The binder covers a surface of an N-acetyltransferase domain-containing protein made up of a proline-bearing loop, the end of a helix and a long C-terminal stretch of mixed hydrophobic and basic residues.

Target sequence: MDQYFYYTSIDNPKAKRLRDALLYEYNHRYGTFYDKDGAAAEMDRYPPSAFSPPTGNFLLLMLDDEAIGGGAFKFYNKETAELKRIWVDENFRRQGLAVKILLELEQQAALQGYRQLYLTTGFRQPEAVGLYLKNNYTNLFDLQGDWEAYQHLPFEKDISHLMLKKNQNRVSGFSSPKQIIQNHHFINI

The starting design is a three-helix minibinder of 66 residues: MTKEEKYLEKMKELAIKVGDYAAKKFGEEYAYEYMNQFYQLYRLGLEAGFSPEEIFEAFIEYLEEK

Folding the sequences together gives this model.
Amino acid sequence: MDQYFYYTSIDNPKAKRLRDALLYEYNHRYGTFYDKDGAAAEMDRYPPSAFSPPTGNFLLLMLDDEAIGGGAFKFYNKETAELKRIWVDENFRRQGLAVKILLELEQQAALQGYRQLYLTTGFRQPEAVGLYLKNNYTNLFDLQGDWEAYQHLPFEKDISHLMLKKNQNRVSGFSSPKQIIQNHHFINI
Amino acid sequence: MTKEEKYLEKMKELAIKVGDYAAKKFGEEYAYEYMNQFYQLYRLGLEAGFSPEEIFEAFIEYLEEK
């Protein structure tokens, strides 16, 4: 069984499990609390291009041919990307996959020029709050306050330390970038 | 501009060219996914010590062979 990241459009058929799961979770936890049209309003708030290069991106964590997790980011401002659409399949939770997805998104956002990540989560998602605190995100609200009164629970994280540097001395086991292509699992289109 | 910022600006420039090339050869619906593949190669190639231009040329050659 091969586990790998697959960068693609959020509209890709392979992302359907993610889209359906997020729609279900939103409706189950919040109903129409945030929007009278429910989760569909949130899922339709941004066009797929918002989660696309050059300003955003979207990935799935694949196990063979199935998505078992995923996430995205979009433009927030010149220095900050906003995380969205984080999901892990319920049968694969408590295995560190959410952390793996976060770390990959952080690295990719830094590669695309962002120095900081921002996000909000809903007040009925204590699991998400715990995840972000454990992964060195800074809460921008009072943890002891009334979360329902805040409605959205914002976090931020500085990712400047992840910005790539070219290795000035070639010390890899590759003699050309072509060897990297040959040894890497790109998804065929 | 810092070194990181220069690599980033070059990456964005080259990724657009990848997208344009892929759109011409395979159709516009493929530009997006090949740009993402290029971002992955760019990250790995820089870590291995290759220049942006070396990485781009190798990826275009890869697309030419498809």

All structures and effects on binding are computed rather than measured, each outcome reflecting how a structure prediction model rates the interface. Every step mutates the reference, the best design so far, and its mutations are carried forward only if the variant becomes the new reference.

The first step is Y7K+Q37R. Binder Y7 lies against target K166, while Q37 touches target F186 and hydrogen-bonds to the I187 backbone. The pair is predicted to weaken binding. The variant cannot be placed reliably on the target, so its contacts are unknown, and either mutation could be responsible.

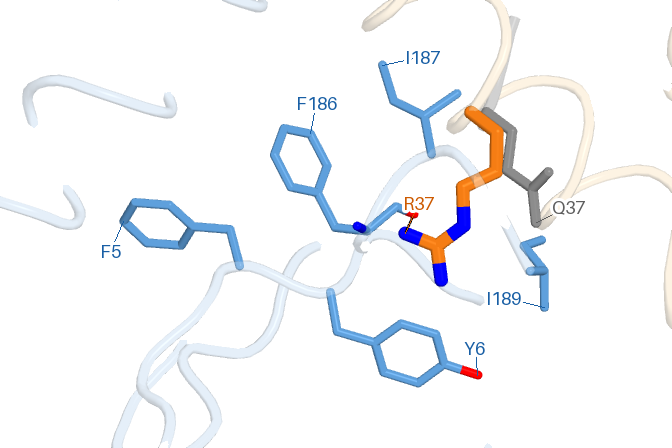
Q37R near target F186, I187 and I189, with the old side chain gray, the new one orange and target residues blue. The close-ups each come from a single predicted structure, whose polar contacts are dashed; the text follows the consensus of the predictions, so the two can differ.

R43K changes a helix 2 arginine that forms a salt bridge with target E104 and rests on L111. It scores above the starting design and becomes the reference. Lysine gives up the salt bridge but contacts both L111 and L164 of the target. Its slimmer chain may fit better between these leucines while preserving the positive charge.

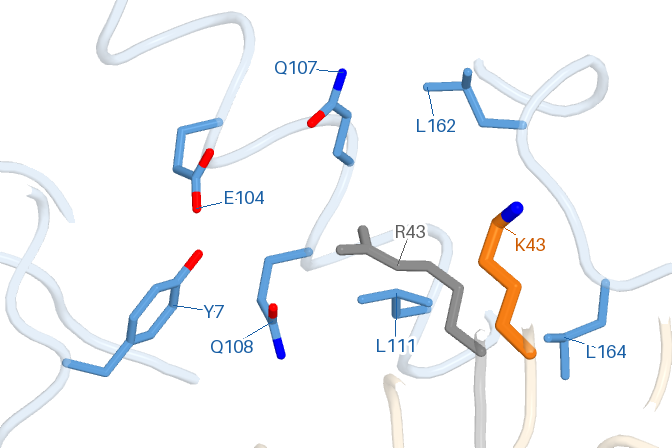
R43K beside target E104, L111 and L164.

Q37W+K43L replaces that lysine, along with a glutamine that now only grazes target I187 and I189. The result is a large predicted loss. No dependable binding mode emerges, leaving the effects of added bulk and lost charge unresolved.

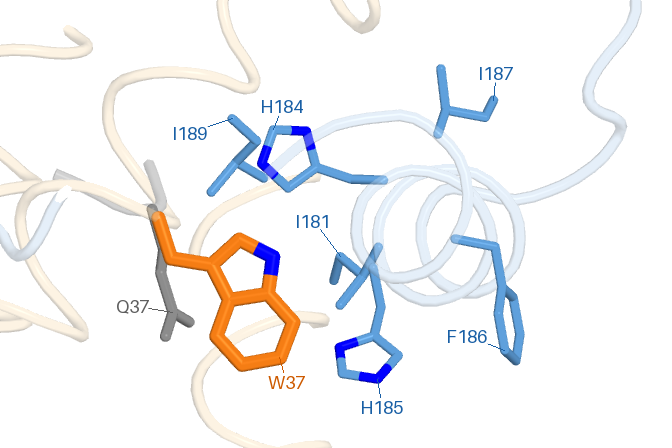
Q37W with target H184, F186, I187 and I189.

G49Q alters the loop after helix 2, where the glycine backbone hydrogen-bonds to target K166 and R170. This variant is predicted to bind much worse. Its placement is uncertain, but the turn may need glycine's small size or its access to unusual backbone angles.

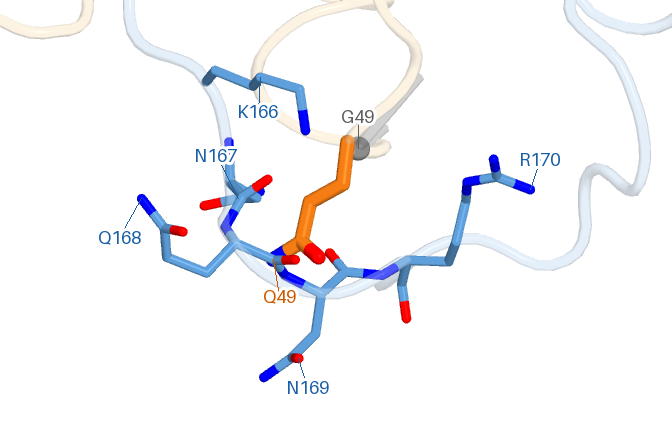
G49Q, laid onto the earlier design's pose, near target K166, N167 and R170.

In L8Y+E33K, the helix 1 leucine touches target G113, and the helix 2 glutamate brushes target I189. Together the mutations are expected to enhance affinity greatly, and both enter the reference. Y8 keeps G113, extends to target M163 and L164, and hydrogen-bonds to the L164 backbone, while K33 settles against I189. Tyrosine's combination of a broad ring and a polar tip plausibly suits this site, although its contribution cannot be separated from the lysine's.

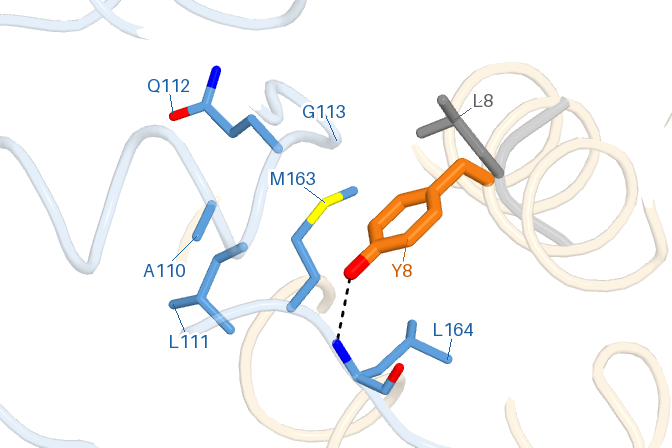
L8Y among target G113, M163 and L164.

N36Y replaces a helix 2 asparagine that hydrogen-bonds to target N57. It scores far below the reference. The new ring meets target Y7, but the hydrogen bond disappears, as do the contacts of binder M35 with target P54 and binder L46 with target L164. A short polar side chain seems to seat this helix better.

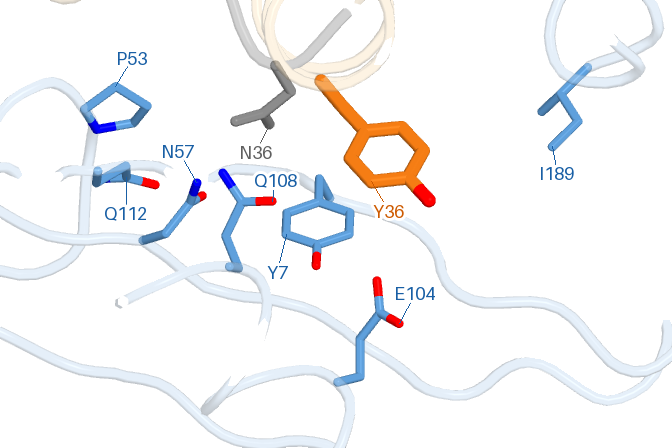
N36Y near target Y7, P53 and N57.

Next comes L46E+F50E. Binder L46 lies against target L164 and K166 and shares a backbone hydrogen bond with N167; F50, in the binder's loop, nestles among target R170, F174, S175, S176, P177 and I180. Affinity is expected to fall sharply. The model finds no convincing arrangement for the complex, possibly because carboxylates are costly to bury where hydrophobic groups sat.

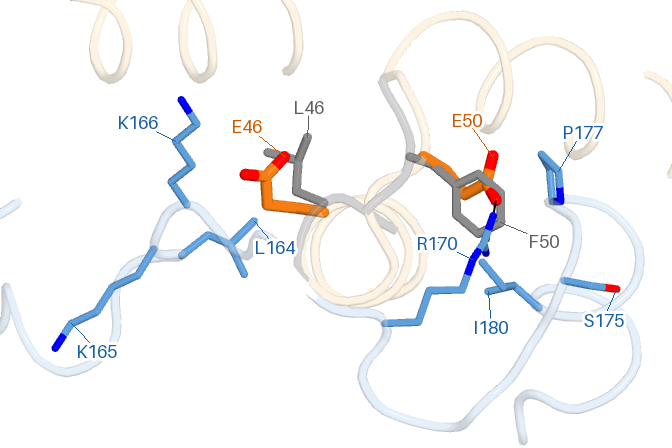
L46E+F50E with target L164, K166, R170, P177 and I180.

K3L changes a lysine near the binder's N terminus that scarcely reaches target Q168. The outcome is a predicted loss. Leucine finds no consistent partner, and binder Y8 gains a contact with target Q112, so the contacts do not explain the result.

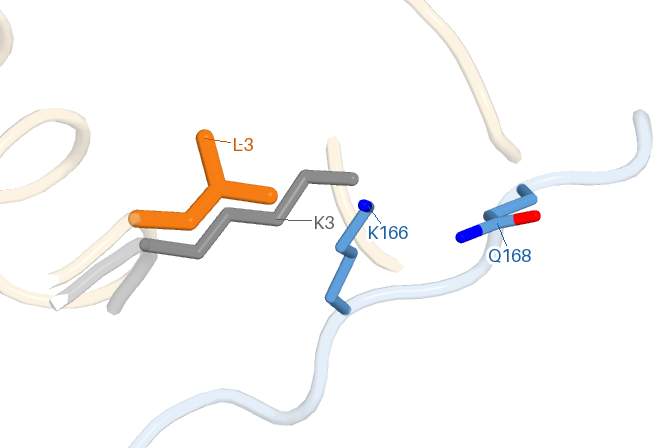
K3L near target K166 and Q168.

F50L+E54W exchanges the enclosed loop phenylalanine and a helix 3 glutamate that forms a salt bridge with target R170. The pair is predicted to weaken binding substantially. L50 retains only target I180, while W54 takes over F174, S175 and S176 without the salt bridge. Dividing the site between two side chains appears to be a poor substitute for one ring and a neighbouring ion pair.

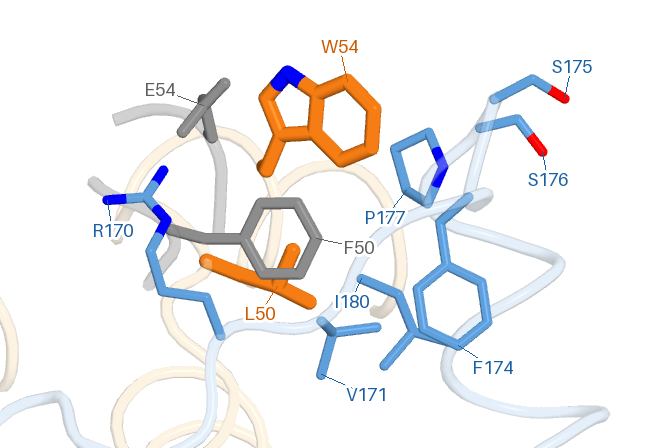
F50L+E54W beside target R170, F174, S175, S176 and I180.

K3E+M11Q alters the lysine near target Q168 and a helix 1 methionine resting on target Q112. The variant is predicted to bind better and becomes the reference. E3 has no lasting target contact, but Q11 hydrogen-bonds to the backbone of target L111. Binder E4 also gains a salt bridge with target R115 and a contact with M163. Glutamine may satisfy an exposed backbone group at the end of the target helix, though neither mutation is tested alone.

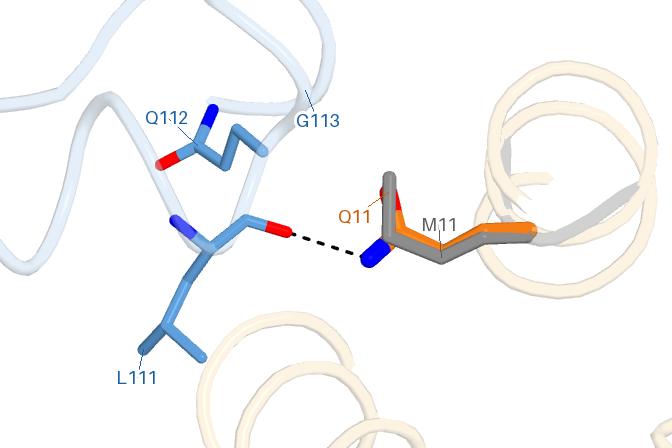
M11Q with target L111, Q112 and G113.

Q40I+G45E acts on helix 2, where Q40 hydrogen-bonds to target H184 and touches F186, and G45 skims target I180. A large predicted loss follows. I40 makes only glancing contacts, and E45 lies against target P177 and I180, while binder L41 and L44 both lose I180. The missing hydrogen bond, a charge intruding on hydrophobic packing, or both could account for this.

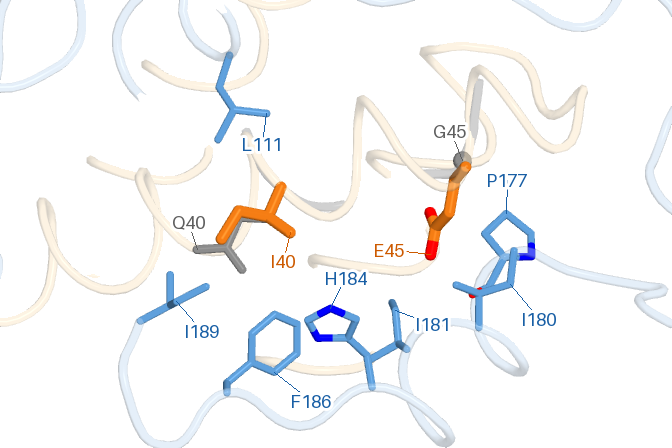
Q40I+G45E among target P177, I180, H184 and F186.

N36Y+F50V revisits the asparagine bonded to target N57 and the phenylalanine lodged between target R170 and I180. It scores below the reference. Y36 touches target Y7 and I189 in place of N57, and V50 reaches only target P177. Valine is probably too small for this site, although the earlier result for N36Y suggests that the tyrosine could also be responsible.

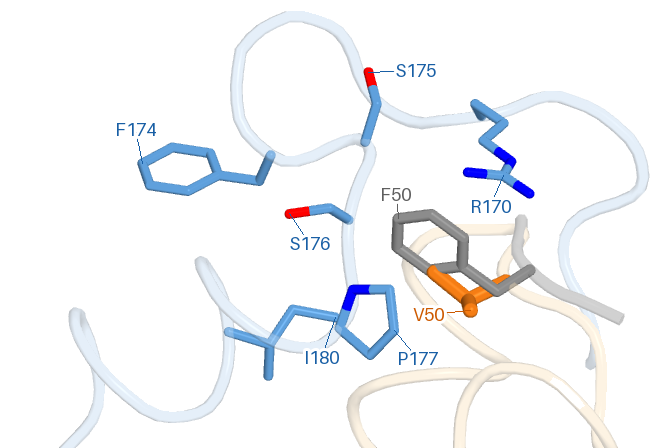
F50V near target R170, F174, P177 and I180.

M35Q replaces a helix 2 methionine lying across target P53 and P54. It is expected to reduce affinity markedly. Glutamine keeps only P53, and binder Q40 loses its hydrogen bond to target H184. The two proline rings likely favor a flexible nonpolar partner over an amide of similar size.

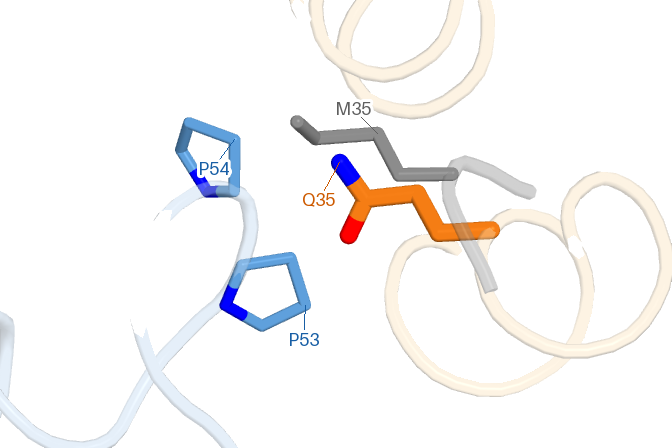
M35Q beside target P53 and P54.

G45L+G49Y adds side chains where G45 lightly touches target I180 and the G49 backbone bonds to target R170. The design is predicted to bind worse. L45 still only grazes I180, Y49 trades the hydrogen bond for faint contacts with target N167 and S172, and binder Y8 loses its packing against target L164. The extra bulk apparently disturbs the fit.

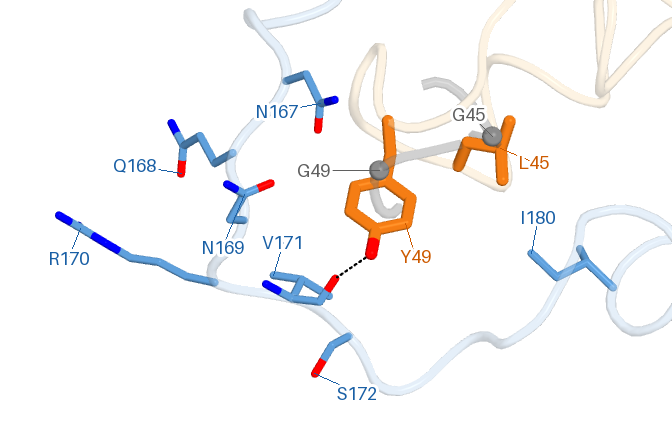
G45L+G49Y with target N167, R170, S172 and I180.

E9D+K43E shortens a helix 1 glutamate paired with target K78 and reverses the charge of the lysine on target L111. This combination scores below the reference. Both contacts survive, so they offer no clear explanation; repulsion between binder E43 and target E104 is one possibility.

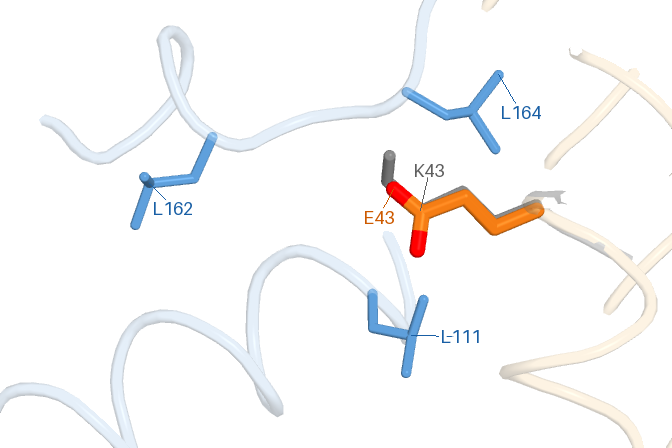
K43E near target L111, L162 and L164.

The best design overall carries K3E+L8Y+M11Q+E33K+R43K. It scores far above the starting design, and its interface is predicted with confidence.

Final sequence: MTEEEKYYEKQKELAIKVGDYAAKKFGEEYAYKYMNQFYQLYKLGLEAGFSPEEIFEAFIEYLEEK

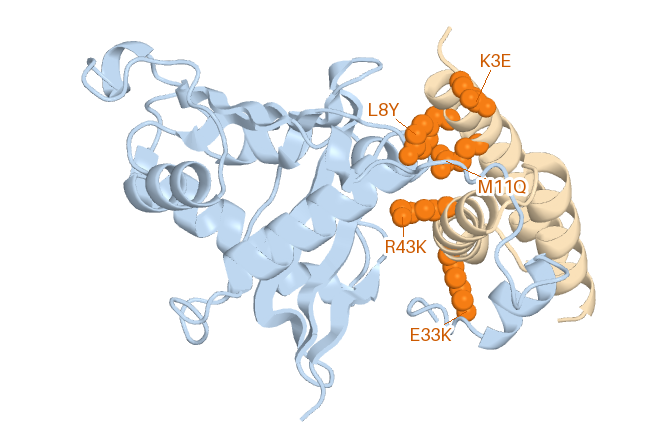
The final complex, with the target pale blue, the binder pale orange and side chains that differ from the start as orange spheres.

Against this target, the predictions favor hydrophobic packing bordered by well-placed polar groups. The preferred binder has an aromatic F50 in the site around target P177, a nonpolar M35 across target P53 and P54, L41 and L44 on target I180, and L46 on target L164. Its Y8 and Q11, each introduced with another mutation, hydrogen-bond to the target backbone. The amides of binder N36 and Q40 engage target N57 and H184, and the acids E4, E9 and E54 pair with target R115, K78 and R170, respectively. Lysine fares best of the residues tried at binder position 43, as does glycine at 45 and 49.

The predictions disfavor designs that shrink or charge binder F50, make M35 polar, add bulk at those glycines, or trade the amides at 36 and 40 for more hydrophobic side chains, even when new contacts appear in exchange.